Mutating a minibinder against the molybdopterin synthase catalytic subunit

The target was the catalytic subunit of molybdopterin synthase, an enzyme of molybdenum cofactor biosynthesis.

Target sequence: MAEKDPTDLVELTHDKLSVEAVSELVTCPSCGAISIFIGTTRDSFEEKKVVQLEYEAYVPMAQSELKKIYADIRARWPTIRHICVHHRLGVVPVTDASVIIGISSPHRRDSLEAVQYCIDKLKATVPIWKKVYEEESCWKENMECQWTGQS

Starting 66-residue minibinder: GLREKLRVARHWAQKARDFIAELKRRLPRAKGGGEARRLRAALRDAQYWLRKFERRVRELERAIAQ

In silico complex, binder last:
Amino acid sequence: MAEKDPTDLVELTHDKLSVEAVSELVTCPSCGAISIFIGTTRDSFEEKKVVQLEYEAYVPMAQSELKKIYADIRARWPTIRHICVHHRLGVVPVTDASVIIGISSPHRRDSLEAVQYCIDKLKATVPIWKKVYEEESCWKENMECQWTGQS
Amino acid sequence: GLREKLRVARHWAQKARDFIAELKRRLPRAKGGGEARRLRAALRDAQYWLRKFERRVRELERAIAQ
């Protein structure tokens, strides 16, 4: 079976995200590890009850910034094989995933570290905007979220 | 902090401005109605996002000044 070249995959979609789909996209015979991060909508934000989030993205720049993050990852962890980010746009109800990151590597350490780097940088630099829906509507943009600010 | 968030917001606003300028240069040279329509749609989208980024910059500038 032919071994594929390392892949850099980005999908911004209004469809519900699938962990299995991301896992399959990053599966690699030479890799004994796939590390996954799933960001989900919590039922609270800044002491208010949340019913859902809504995401918008400037797609061309979001894709460009994600590809820069991927280049950084590959420079830091040369063993990484496949990198995949799916981010949902539109309404994301409580408990649904807004983002799934999958990264594969021969052994677990590199993919675990790369996944953490990926989600931290995505939240800091990628122009994905979120609106928080609660009993009183308010707007928050995702690009303001720092790694430590995601409670 | 707030200053780093401001740098990021300014960065995105500038990238959007640069892209808008490029689209405006390409539009009069479009090679047919299909390309012209795609360029106009891209321009409208870029202008929408520039307004959002610029609003964010102003919000952050006010927050730092307080």
């Amino acid at each position: 079976m032919a071994e594929k070249d390392p892949t850099d995959l980005v999908e911004l979609t209004h469809d519900k995200l699938s962990v299995e789909a991301v896992s399959e996209l990053v599966t690699c015979p030479s890799c004994g590890a796939i590390s996954i991060f799933i960001g989900t909508t919590r039922d609270s934000f800044e002491e208010k009850k949340v019913v859902q989030l809504e995401y918008e993205a400037y797609v061309p720049m979001a894709q460009s910034e994600l590809k820069k993050i991927y280049a950084d990852i590959r420079a830091r962890w040369p063993t990484i094989r496949h990198i995949c980010v799916h981010h949902r746009l539109g309404v994301v109800p409580v408990t649904d995933a807004s983002v799934i990151i999958g990264i594969s590597s021969p052994h677990r350490r590199d993919s675990l570290e790369a996944v953490q780097y990926c989600i931290d940088k995505l939240k800091a630099t990628v122009p994905i905007w979120k609106k928080v829906y609660e009993e009183e509507s308010c707007w928050k943009e995702n690009m303001e979220c720092q790694w430590t600010g995601q409670s | 902090g707030l200053r780093e968030k401001l740098r990021v917001a300014r960065h995105w606003a500038q990238k959007a401005r640069d892209f808008i300028a490029e689209l405006k240069r390409r539009l009069p040279r479009a090679k047919g109605g299909g390309e012209a329509r795609r360029l106009r749609a891209a321009l409208r989208d870029a202008q929408y996002w520039l307004r959002k980024f610029e609003r964010r910059v102003r919000e952050l500038e006010r927050a730092i000044a307080q």

The target's site combined strand residues Glu56, Ala57 and Trp129, loop residues Tyr58, Val126 and Pro127, and helical residues including Met61, Glu65, Lys68 and Thr125. The binder faced it with two helices. All structures and binding changes here were computed predictions, not measurements.

The first candidate changed Asp45 to Ser in the binder's second helix, and the prediction was weaker binding. Asp45 had rested against target Tyr58. The variant could not be placed reliably, so loss of that contact was only a possible cause, and the starting design was kept.

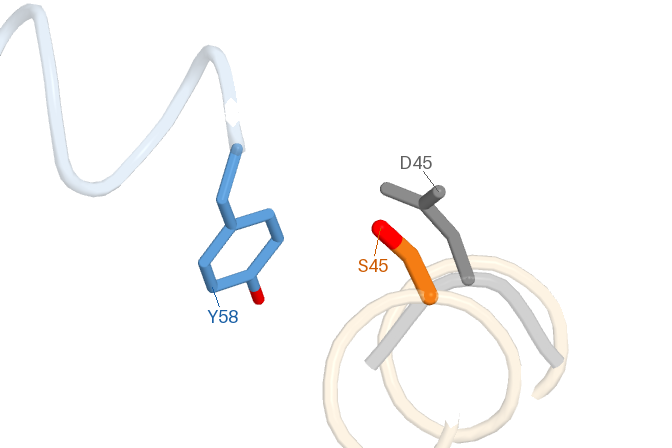
Binder Asp45 to Ser beside target Tyr58, with the old side chain gray, the new one orange and target residues blue. Dashes in these pictures mark polar contacts in a single prediction; the discussion ignores those that don't recur across predictions.

With Lys15 mutated to Gly in the first helix, the binder's predicted hold was far firmer. Lys15 had lain against target Met61, close to the like charge of target Lys68. Glycine only grazed Met61, while binder His11 gained a hydrogen bond to target Glu65. Relief of repulsion may have outweighed the lost packing. This became the best design so far.

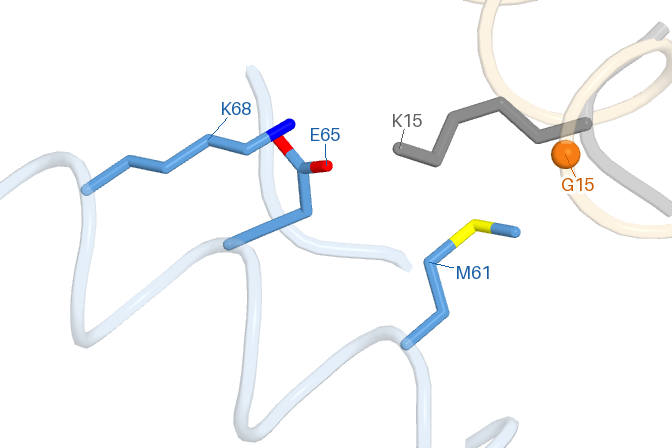
Binder Lys15 to Gly, with target Met61, Glu65 and Lys68.

For His11 to Arg, Gly15 to Lys and Arg56 to Ala together, the computed result was a loss. In the first helix, Arg11 and Lys15 both formed salt bridges with target Glu65 but sat near target Lys68. In the second, alanine gave up most of the arginine's contact with target Trp129. Renewed repulsion fitted the previous result, though the mutations' shares could not be separated. None was kept.

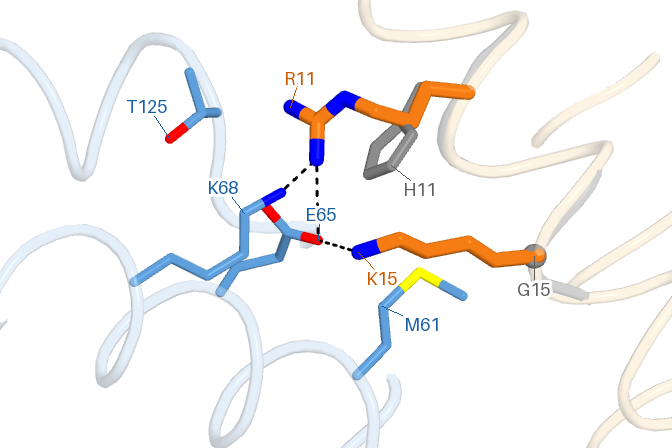
Binder His11 to Arg and Gly15 to Lys near target Met61, Glu65, Lys68 and Thr125, with the old binder overlaid on the new pose.

Combining Trp12 to Lys, Trp49 to Leu and Lys52 to Leu hurt predicted binding greatly. From the first helix, Trp12 had touched target Met61, Thr125, Val126, Pro127 and Trp129. From the second, Trp49 had covered target Glu56, Ala57, Tyr58 and Trp129, while Lys52 paired with that glutamate. No reliable placement emerged, plausibly because two broad rings and a salt bridge went at once. The set was dropped.

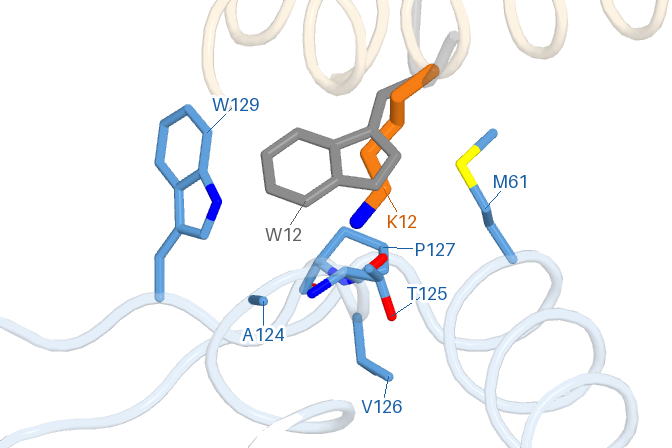
Binder Trp12 to Lys, overlaid on the earlier pose, with target Met61, Thr125, Pro127 and Trp129.

The Ala63 to Met variant was predicted to bind much like the best design so far and was not kept. Neither side chain, late in the second helix, made lasting contact with the target.

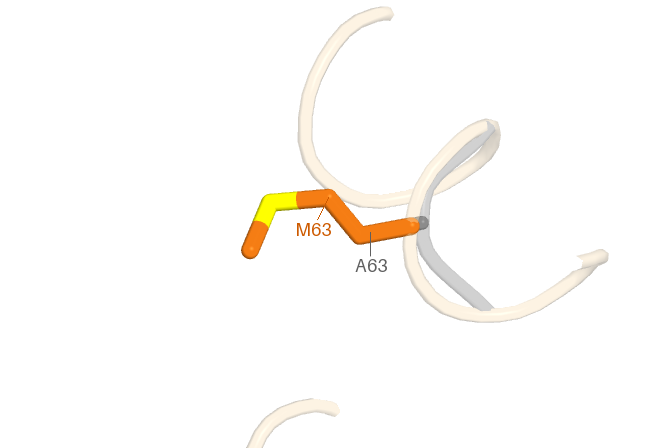
Binder Ala63 to Met, with the old binder overlaid on the new pose and no target residue nearby.

Taken on its own, Glu59 to Met appeared neutral for modelled binding. This second-helix position engaged the target with neither residue, and the glutamate stayed.

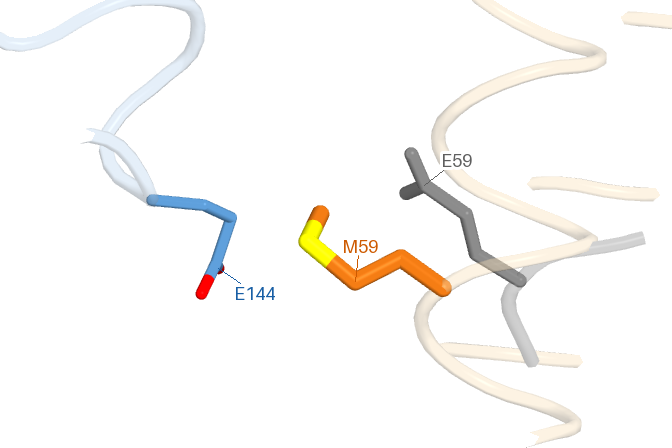
Binder Glu59 to Met, with target Glu144.

Arg7 to Glu, Ala42 to Glu and Glu59 to Arg together were predicted to leave the binder holding more tightly. Positions 7 and 42, in the first and second helices, had no steady contacts before or after, and Arg59 merely brushed target Thr148 and Gly149. Elsewhere, binder Phe19 settled against target Tyr58, Pro60 and Met61. The benefit may have been indirect, and no single mutation could be credited. All three were carried forward.

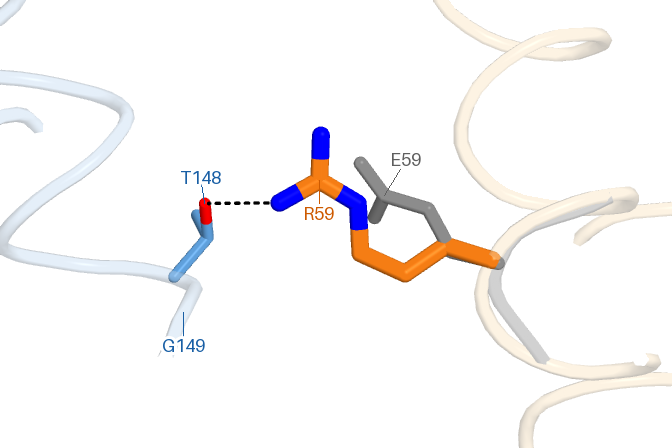
Binder Glu59 to Arg near target Thr148 and Gly149, with the old binder overlaid on the new pose.

Judged against that design, a candidate with Trp12 to Gln, Ala16 to Leu and Asp18 to Glu, all in the first helix, had a far looser predicted hold. Gln12 kept the tryptophan's hydrogen bond to the backbone of target Thr125 but none of its packing. Leu16 pressed on target Tyr58 and Met61, which alanine had hardly reached, and position 18 stayed out of contact. Binder His11 and Tyr48 lost hydrogen bonds, and binder Phe53 left target Tyr58. Either the missing ring or crowding by leucine could have contributed, and the set was discarded.

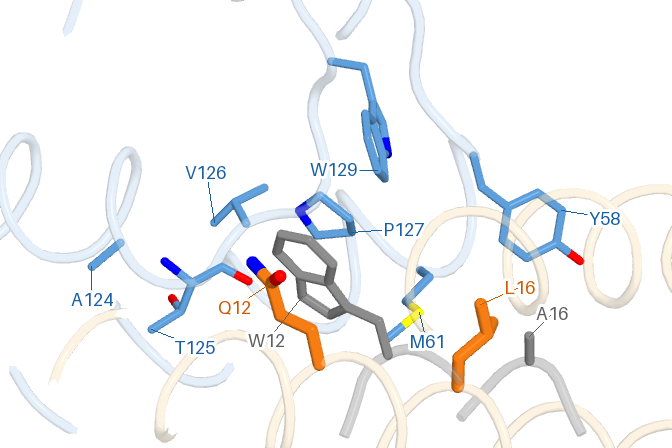
Binder Trp12 to Gln and Ala16 to Leu, with target Tyr58, Met61, Thr125, Pro127 and Trp129.

For Lys52 to Arg, the prediction was essentially no change. Both positive side chains formed a salt bridge with target Glu56 and leaned on target Trp129, suggesting that either could fill the role, although binder Tyr48 lost its hydrogen bond to that glutamate. Lysine stayed.

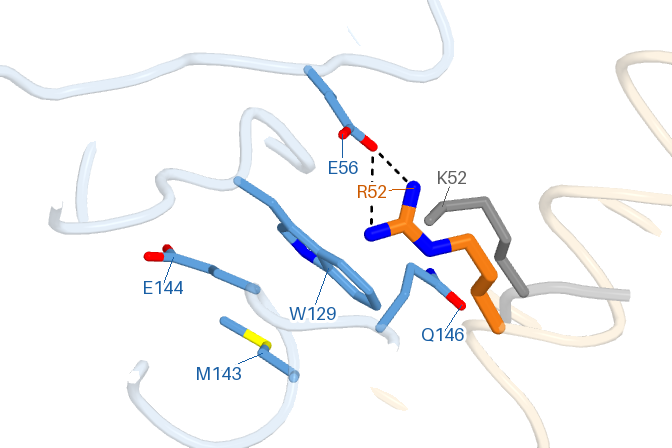
Binder Lys52 to Arg, with target Glu56 and Trp129.

Ala63 to Met, tried on the updated design, was neutral for predicted binding. The position again had no steady partner on the target, and alanine remained.

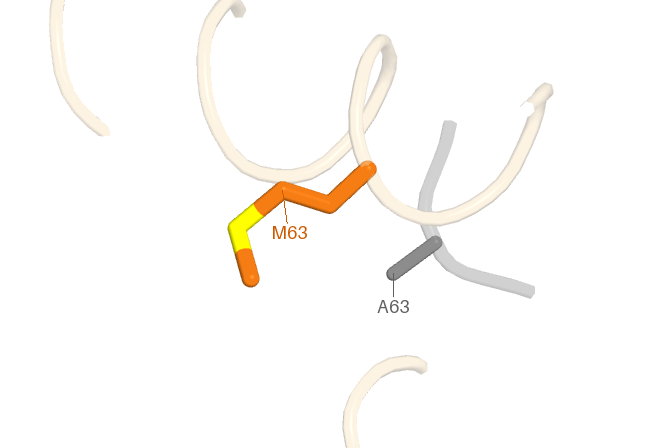
Binder Ala63 to Met, with no target residue close enough to draw.

The Val8 to Gln variant was about equal to the best design so far in computed binding. This first-helix valine had skimmed target Ala124 and Thr125, whereas glutamine lay against Ala124 and hydrogen-bonded to the target backbone there and at Lys123. Binder His11 and Phe19 gained contacts, but binder Trp12 lost some packing and Tyr48 its hydrogen bond. Gains and losses may have cancelled, and valine was retained.

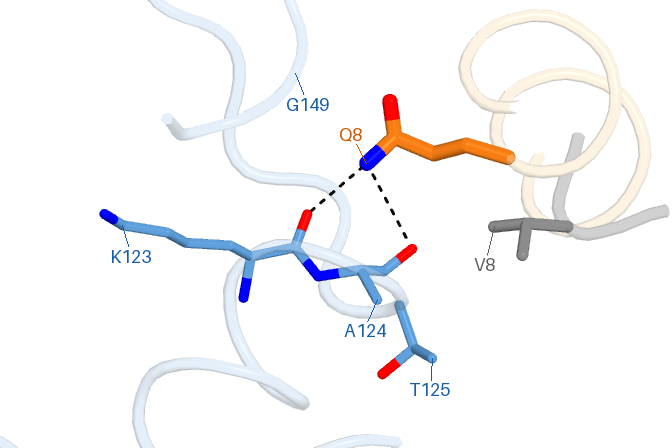
Binder Val8 to Gln, with target Lys123, Ala124 and Thr125.

By itself, Trp49 to Ser appeared to disfavor binding in the prediction. Serine touched only target Tyr58, giving up Glu56, Ala57 and Trp129. Binder Lys52 also lost its salt bridge, and binder Trp12 and Phe53 lost some packing, so the large ring probably helped seat its neighbors. Tryptophan stayed.

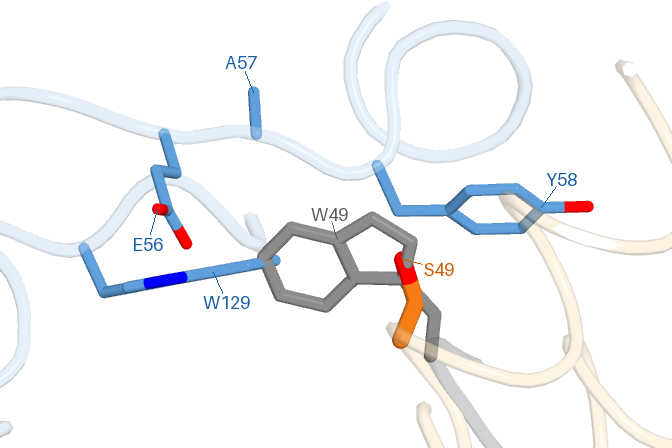
Binder Trp49 to Ser, with target Glu56, Ala57, Tyr58 and Trp129.

Phe19 to Ile, in the first helix, was expected to leave binding about as tight. Isoleucine kept contact with target Tyr58 but not Pro60 or Met61, suggesting that the ring's wider reach added little. The mutation was not adopted.

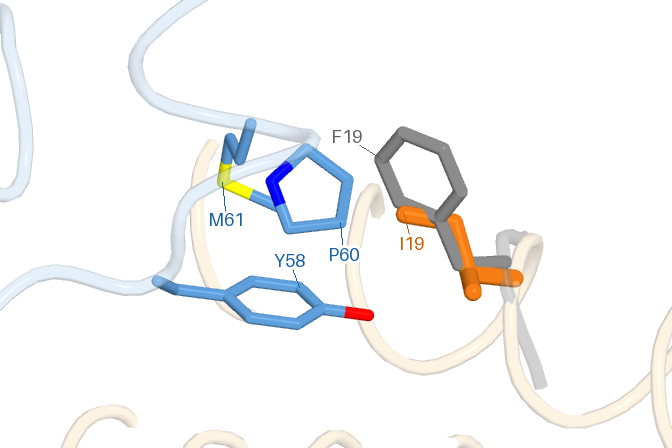
Binder Phe19 to Ile, with target Tyr58, Pro60 and Met61.

With Phe19 changed to Asp, the modelled hold was firmer. Like isoleucine, aspartate rested only on target Tyr58, but it also hydrogen-bonded to it. Binder Tyr48 gained packing against target Glu56, and binder Trp49 a hydrogen bond to the backbone of target Ala57, while binder Phe53 left target Met61. A polar partner for the tyrosine seemed worth more here than hydrophobic bulk. This became the best design so far.

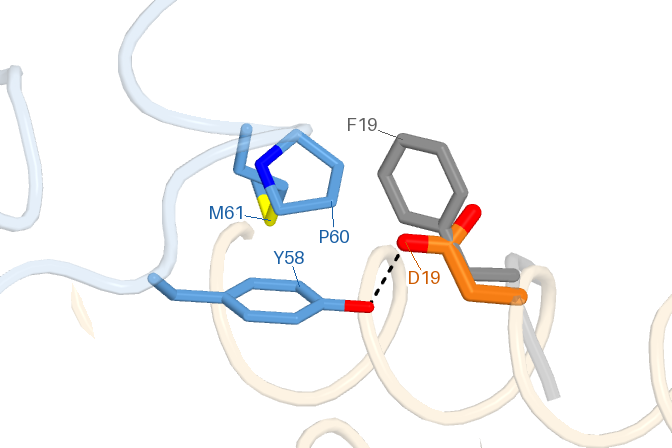
Binder Phe19 to Asp, with target Tyr58, Pro60 and Met61.

The predicted result for Phe53 to Trp, in the second helix, was a large loss. Phenylalanine had fitted against target Tyr58, Pro127 and Trp129, and the larger ring traded Trp129 for Met61. Binder Val8, Trp12 and Tyr48 each lost packing too, as though the extra bulk had shifted the interface. Phenylalanine was kept.

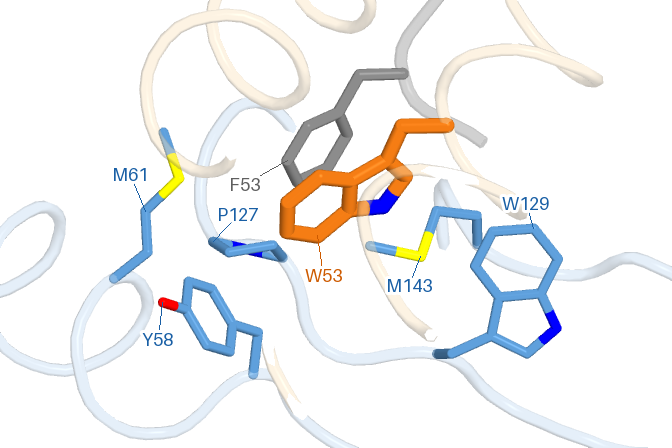
Binder Phe53 to Trp, with target Tyr58, Met61, Pro127 and Trp129.

The Phe53 to Tyr mutation hurt computed binding severely and was not kept. Tyrosine still met target Pro127 and Trp129 but lost Tyr58, and binder Val8, Trp12 and Tyr48 again lost contacts. Since only a hydroxyl had been added, this spot probably had little room for anything beyond a phenyl ring.

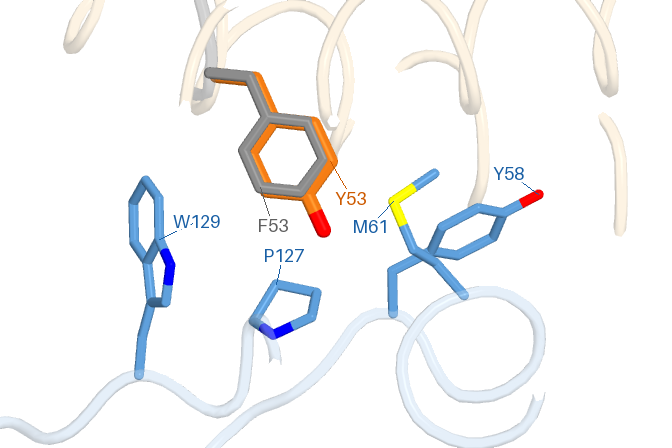
Binder Phe53 to Tyr, with target Tyr58, Met61, Pro127 and Trp129.

The best design overall carried Arg7 to Glu, Lys15 to Gly, Phe19 to Asp, Ala42 to Glu and Glu59 to Arg. It was predicted to bind far better than the start, with a confidently modelled interface.

Final sequence: GLREKLEVARHWAQGARDDIAELKRRLPRAKGGGEARRLRAELRDAQYWLRKFERRVRRLERAIAQ

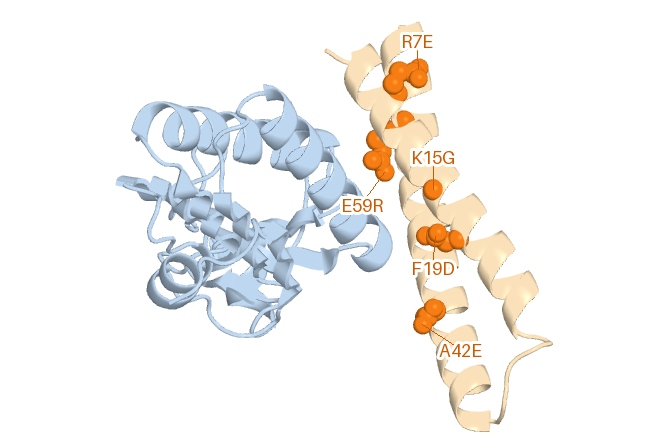
The final complex, with the target pale blue, the binder pale orange and side chains that differ from the start as orange spheres.

The predictions favored a binder with an aromatic core of Trp12, Trp49 and Phe53 covering the target around Tyr58, Pro127 and Trp129. Around that core, they favored glycine over lysine at binder position 15, a hydrogen-bonding aspartate at 19, and lysine or arginine at 52 facing target Glu56. Binder His11 and Tyr48 supplied hydrogen bonds and Arg56 added packing, though none was mutated alone. The changes to avoid were positive charge near target Lys68, serine at binder position 45 or 49, a larger ring at 53 and, judging only from combined mutations, loss of Trp12.